# Substitutions in a minibinder against an EthD domain-containing protein

The target is an EthD domain-containing protein from Actinomycetes.

Target sequence: MTEILLLVRSAAASPEVEDEYNAWYDEVHVPQILERVPGVTSARRYRLADAQLTPADKLPVAYLAEYRIETDDPAASAAALGAALTDGTLDMSRTIARPEILFYRPV

Starting binder: MTEEQTEELFKVVERLRMVMPEKYDGSFDELVDLVESAGDDPKEAFEELESRAVEYFGPDNEDLKIALNVFREYLKKQ

Here is the predicted structure of the unmutated complex.
């Protein structure tokens, strides 16, 4: 058993749906991931802070979701997330633009 | 279609968007437009969506097959 980190960077599809995007993310998406994706033990969301060392025109999308996953097979954990995103396990929303989804393992 | 049926059909598009490369973003915008302009029969709307999506992603795309099947099963339970 090891702990891996799942980082998801995303933004709302447009500024006009940002409130709906955040409500869906906080009220539906995160709870479903915690409940339905095997091994997820914690979740937390962040937004880009005002203070940055990176120039404004080089900043990434504004939101970051951080999940911790306990697993003895990280490849299977990644496959389980991919399946949950496509097979109806998670209720997806039109308000999220394409995310960047990355898994990190301990060094 | 009912509001619920329309939303479930949009979910086909959004599930695919989550797993497909960014180069397909224009195709997904067209699929959204297709659902928005769909008529009252959910079966006909689904068939049009399926036909267009197969054209974009190919008939053998496994993610496409999975996403389409979720809606197909939803309709059976109506």
């Amino acid at each position: 058993m090891t702990e891996i980190l799942l980082l998801v960077r995303s933004a709302a599809a447009s500024p006009e749906v940002e409130d709906e995007y955040n409500a869906w993310y906080d009220e539906v998406h995160v709870p479903q991931i915690l409940e339905r994706v095997p091994g997820v033990t914690s979740a937390r969301r962040y937004r880009l802070a005002d203070a940055q060392l990176t120039p404004a025109d080089k900043l990434p999308v504004a939101y970051l979701a951080e999940y911790r996953i306990e697993t003895d097979d990280p490849a299977a954990s990644a496959a389980a997330l991919g399946a949950a995103l496509t097979d109806g396990t998670l209720d997806m929303s039109r308000t999220i633009a394409r995310p960047e989804i990355l898994f990190y393992r301990p060094v | 279609m009912t509001e619920e049926q329309t939303e479930e059909l949009f979910k086909v598009v959004e599930r695919l968007r989550m797993v497909m490369p960014e180069k397909y973003d224009g195709s997904f915008d067209e699929l959204v437009d297709l659902v928005e302009s769909a008529g009252d029969d959910p079966k006909e709307a689904f068939e049009e969506l399926e036909s267009r999506a197969v054209e974009y992603f190919g008939p053998d795309n496994e993610d496409l097959k999975i996403a389409l099947n979720v809606f197909r099963e939803y309709l059976k339970k109506q």

All structures and binding outcomes here are computed predictions, not laboratory measurements.

## V32L

Q: What does V32L, in the binder's second helix, do?

A: It is predicted to diminish binding. Val32 only grazes target Arg94, and the leucine design cannot be placed confidently, so the contacts leave the loss unexplained. The starting binder remains the template, the best design so far, on which the next is built.

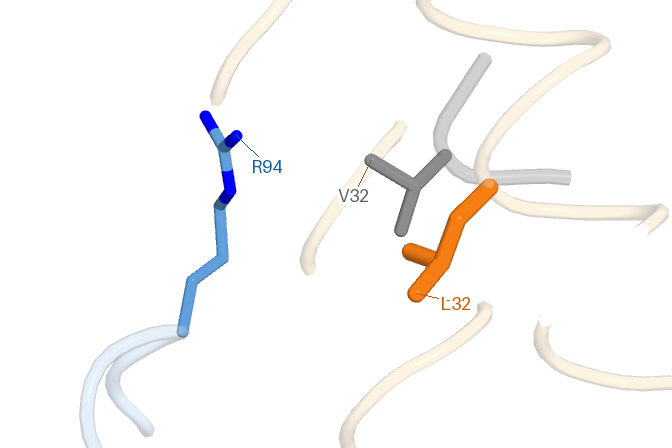
V32L beside target Arg94, with the old side chain gray, the new one orange and target residues blue. Only one of the repeated predictions is pictured each time, with dashes for its possible hydrogen bonds; some don't hold up in repeat predictions, and the text doesn't count them.

## E22D and D25Y

Q: How do E22D and D25Y, both in helix 2, fare?

A: This design is expected to be a much weaker binder, with no reliable pose. In the template, Glu22 rests against target Arg98 and Asp25 forms a salt bridge with it. Shortening one acid and removing the other may loosen that hold.

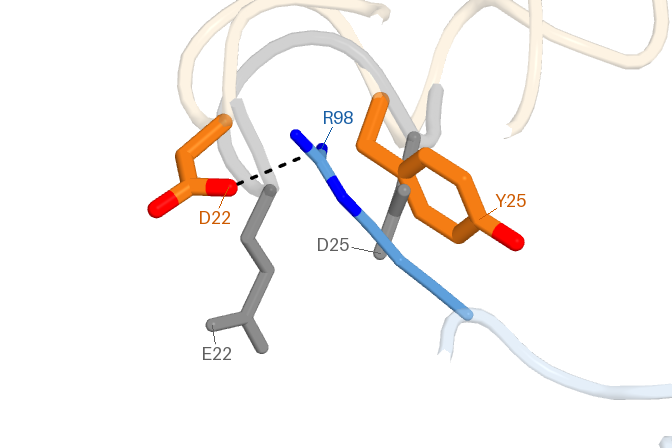
E22D and D25Y near target Arg98.

## E36R

Q: What follows from E36R in helix 2?

A: A weaker binder is expected, and its placement is uncertain. Glu36 makes a salt bridge with target Arg94, so arginine plausibly turns attraction into repulsion.

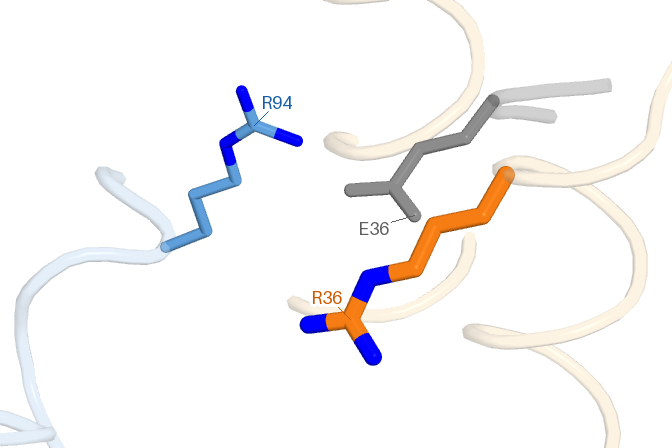
E36R beside target Arg94.

## P21Q

Q: What about P21Q, in the loop after helix 1?

A: It is predicted to diminish binding sharply, leaving no dependable pose. Pro21 hydrogen-bonds to target Arg98 through its backbone. Glutamine has the same carbonyl, but may lack the rigidity to keep it aligned.

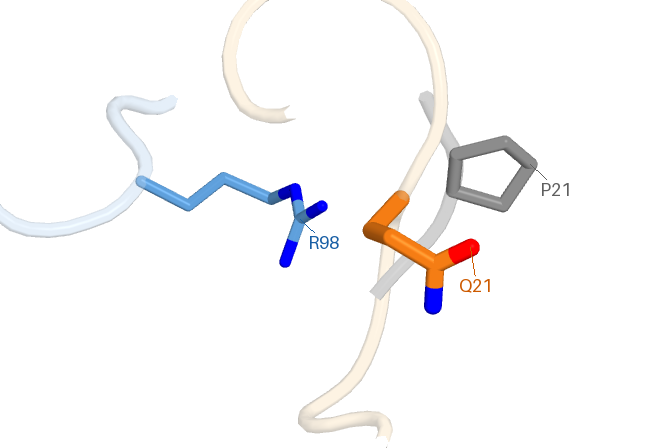
P21Q overlaid on the template's pose, with target Arg98.

## M20S

Q: How does M20S, in the same loop, compare?

A: This design is expected to be a stronger binder and becomes the template. Both Met20 and Ser20 make a backbone hydrogen bond to target Arg98, so no new contact explains the gain. A small polar side chain may suit the loop's shape better.

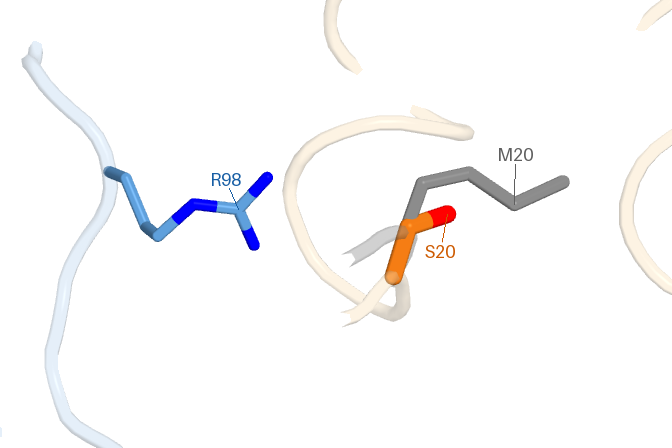
M20S next to target Arg98.

## D25P and E36M

Q: What happens with D25P and E36M in helix 2?

A: Together they are predicted to diminish binding greatly, and the pose becomes uncertain. Asp25's salt bridge to target Arg98 is no longer possible, and proline may distort the helix. Glu36 only brushes target Arg94 in this template, though either substitution could contribute.

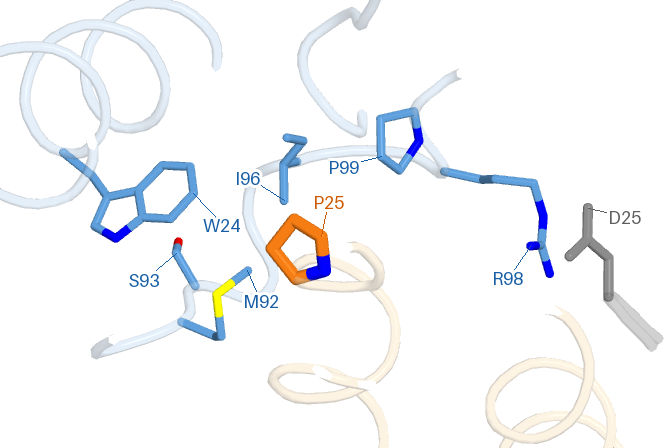
D25P overlaid on the template's pose, with target residues including Ile96, Arg98 and Pro99.

## F28L and I66A

Q: What comes of pairing F28L in helix 2 with I66A in helix 4?

A: The pair is predicted to boost binding greatly, and both join the template. Leu28, like Phe28, skims target Arg98, while Ala66 keeps Ile66's contacts with target Thr86 and Asp87. Smaller side chains may let the binder settle more comfortably, but neither substitution can be credited alone.

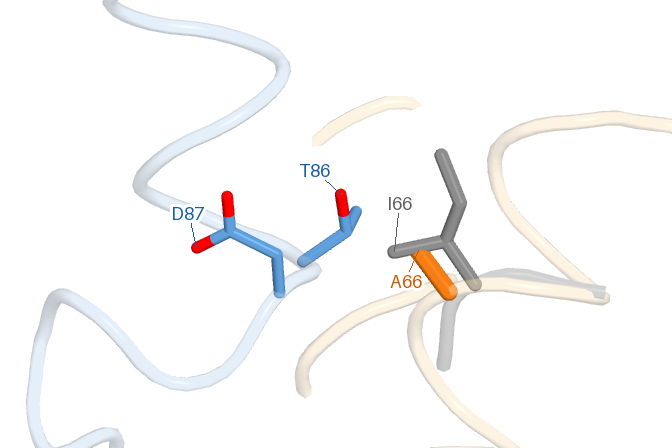
I66A against target Thr86 and Asp87.

## D40G

Q: Does D40G, in the loop after helix 2, matter?

A: Predicted binding is about the same, and the template keeps Asp40. Neither aspartate nor glycine makes lasting contact with the target, which probably explains the indifference.

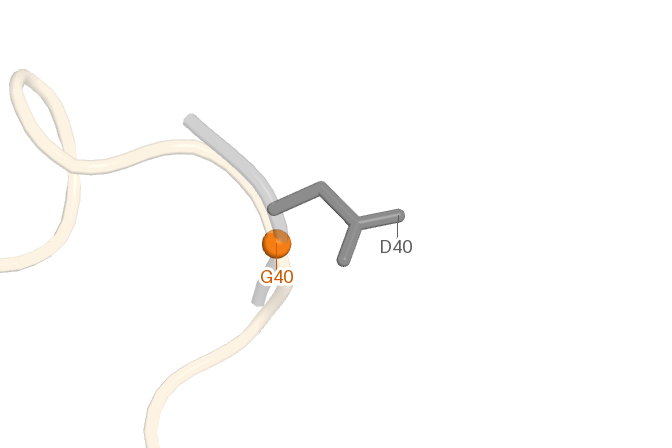
D40G, with no target residue close enough to draw.

## R17W and L28R

Q: How do R17W in helix 1 and L28R in helix 2 perform?

A: A far weaker binder is expected, without a trustworthy pose. Arg17 lies against target Arg98 and hydrogen-bonds to it through the backbone, while Leu28 touches it lightly. Tryptophan may crowd that arginine, and a new positive charge at binder position 28 may repel it.

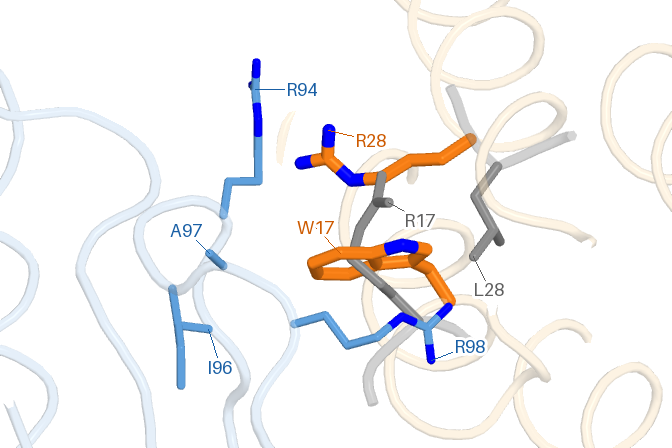
R17W and L28R with target Arg94, Ile96, Ala97 and Arg98.

## M18E and A66S

Q: What is the effect of M18E in helix 1 with A66S in helix 4?

A: They are predicted to diminish binding severely, and no clear pose emerges. Met18 nestles among target Leu85, Met92, Ile96 and Pro99, a hydrophobic patch where burying glutamate would probably be costly. Serine also adds polarity where Ala66 meets target Thr86 and Asp87.

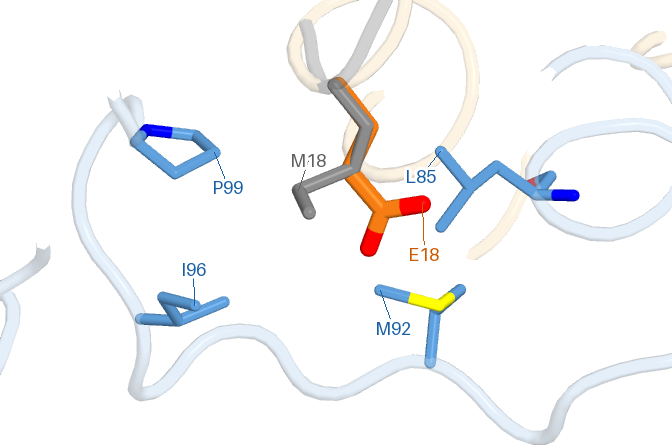
M18E overlaid on the template's pose, with target Leu85, Met92, Ile96 and Pro99.

## F10L and A66S

Q: And if A66S comes with F10L in helix 1?

A: Binding is predicted to be essentially unchanged, so the template stays. Leu10 still meets target Arg94, and Ser66 still meets target Thr86 and Asp87. Elsewhere, binder Arg15 loses its hydrogen bond to target Leu90, binder Val70 leaves target Gly88, and binder Arg17 brings its like charge near target Arg98. Serine's apparent acceptability here suggests that M18E drives the previous loss.

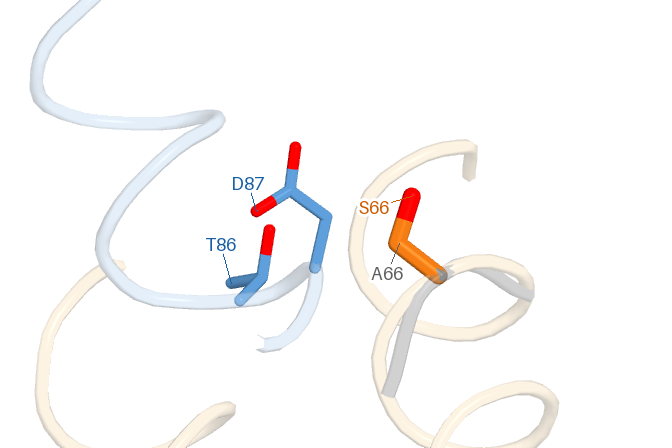
A66S beside target Thr86 and Asp87.

## E14S and F57M

Q: What do E14S in helix 1 and F57M in helix 3 bring?

A: The result is expected to be a stronger binder, and both are carried forward. Glu14 presses against target Arg94, whereas Ser14 only grazes target Ser93 and Arg94. Binder position 57 has no persistent target contact before or after. These contacts do not explain the gain, which could come from either substitution.

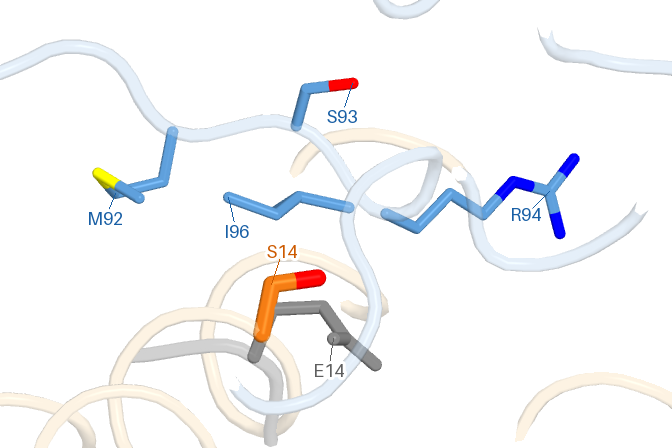
E14S with target Met92, Ser93, Arg94 and Ile96.

## S20D

Q: How does the loop substitution S20D fare?

A: It is predicted to diminish binding greatly, with no convincing pose. Ser20's hydrogen bond to target Arg98 comes from its backbone. Although aspartate complements arginine in charge, it may reshape the loop or repel the binder's own Glu22 and Asp25.

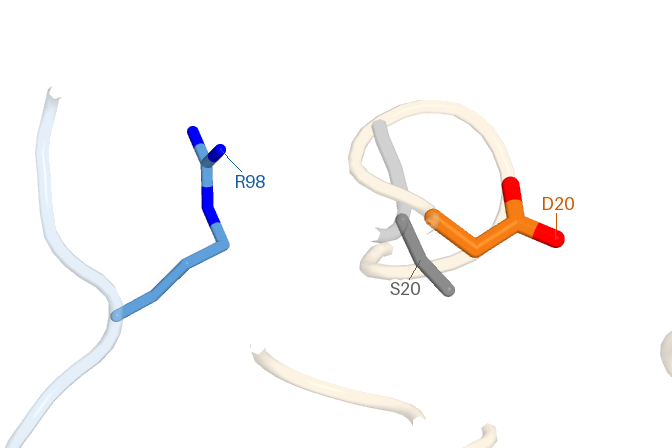
S20D near target Arg98.

## R17L and E22A

Q: What about R17L in helix 1 with E22A in helix 2?

A: This design is expected to be a much weaker binder, and its position on the target is unresolved. Arg17 and Glu22 both lie against target Arg98, so shorter nonpolar replacements may leave it poorly supported. Their separate effects are unknown.

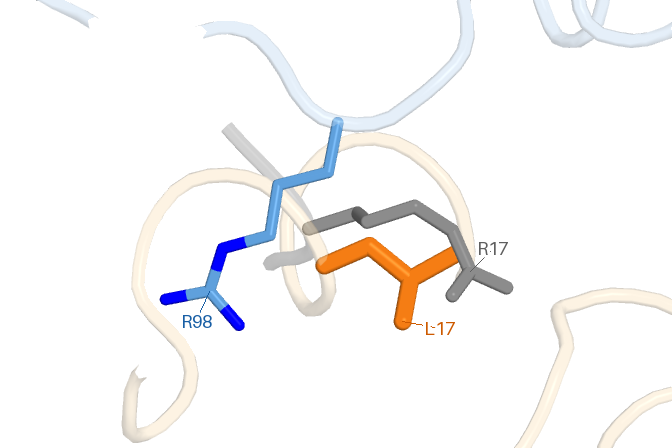
R17L beside target Arg98.

## M18Y

Q: What does M18Y do in helix 1?

A: Tyrosine is predicted to diminish binding. It touches the same target residues as methionine: Leu85, Met92, Ile96 and Pro99. Its rigid ring and polar hydroxyl may fit this patch less well than a flexible, nonpolar chain.

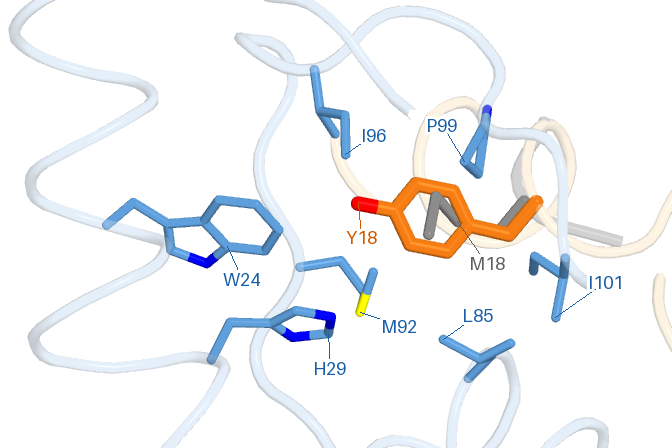
M18Y among target residues including Leu85, Met92, Ile96 and Pro99.

## K11Y and M18L

Q: How do K11Y and M18L, both in helix 1, compare with the template?

A: A far weaker binder is expected, with no well-defined pose. Tyrosine cannot reproduce Lys11's salt bridge to target Asp91, and branched leucine may not reach into the hydrophobic patch as Met18 does. Either or both could be responsible.

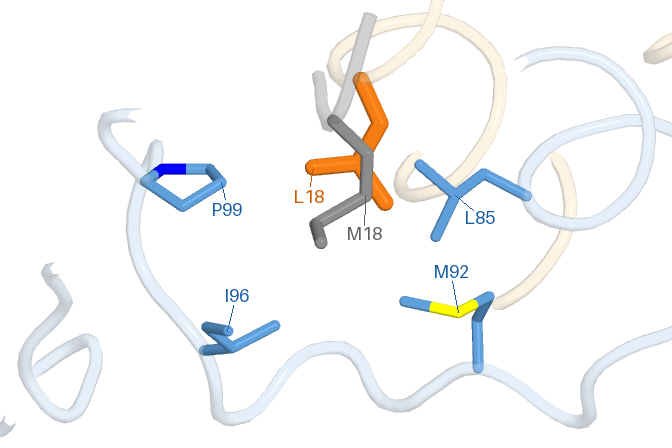
M18L overlaid on the template's pose, with target Leu85, Met92, Ile96 and Pro99.

## What the target wants from a binder

The best design overall carries E14S, M20S, F28L, F57M and I66A. It has a confidently modelled interface and is expected to be a much stronger binder than the start.

Final binder: MTEEQTEELFKVVSRLRMVSPEKYDGSLDELVDLVESAGDDPKEAFEELESRAVEYMGPDNEDLKAALNVFREYLKKQ

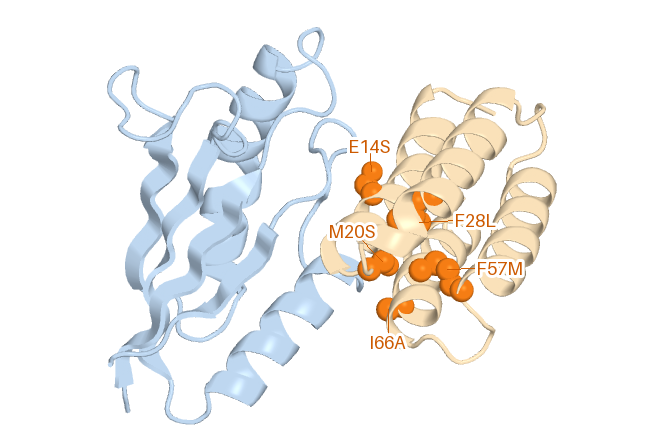
The final complex, with the target pale blue, the binder pale orange and side chains that differ from the start as orange spheres.

The predictions favor a binder that surrounds target Arg98, with backbone hydrogen bonds from Arg17, Ser20 and Pro21, packing from Glu22 and a salt bridge from Asp25. They also favor methionine at binder position 18, against target Leu85, Met92, Ile96 and Pro99, with binder Arg15 and Val19 covering target Leu85 and Thr86 alongside.

Complementary charges extend the modelled interface: binder Lys11 pairs with target Asp91, and binder Glu7 with target Arg94, which also rests against binder Phe10. On helix 4, Asp63, Ala66 and Val70 cover target Thr86 to Gly88. Smaller side chains are favored at binder positions 28 and 66, and at 14 and 57, though the evidence comes only from pairs.

In the binder, the predictions argue against replacing Met18 or Pro21, placing aspartate at position 20 or leucine at 32, reversing Glu36's charge, and stripping away the side chains that hold target Arg98.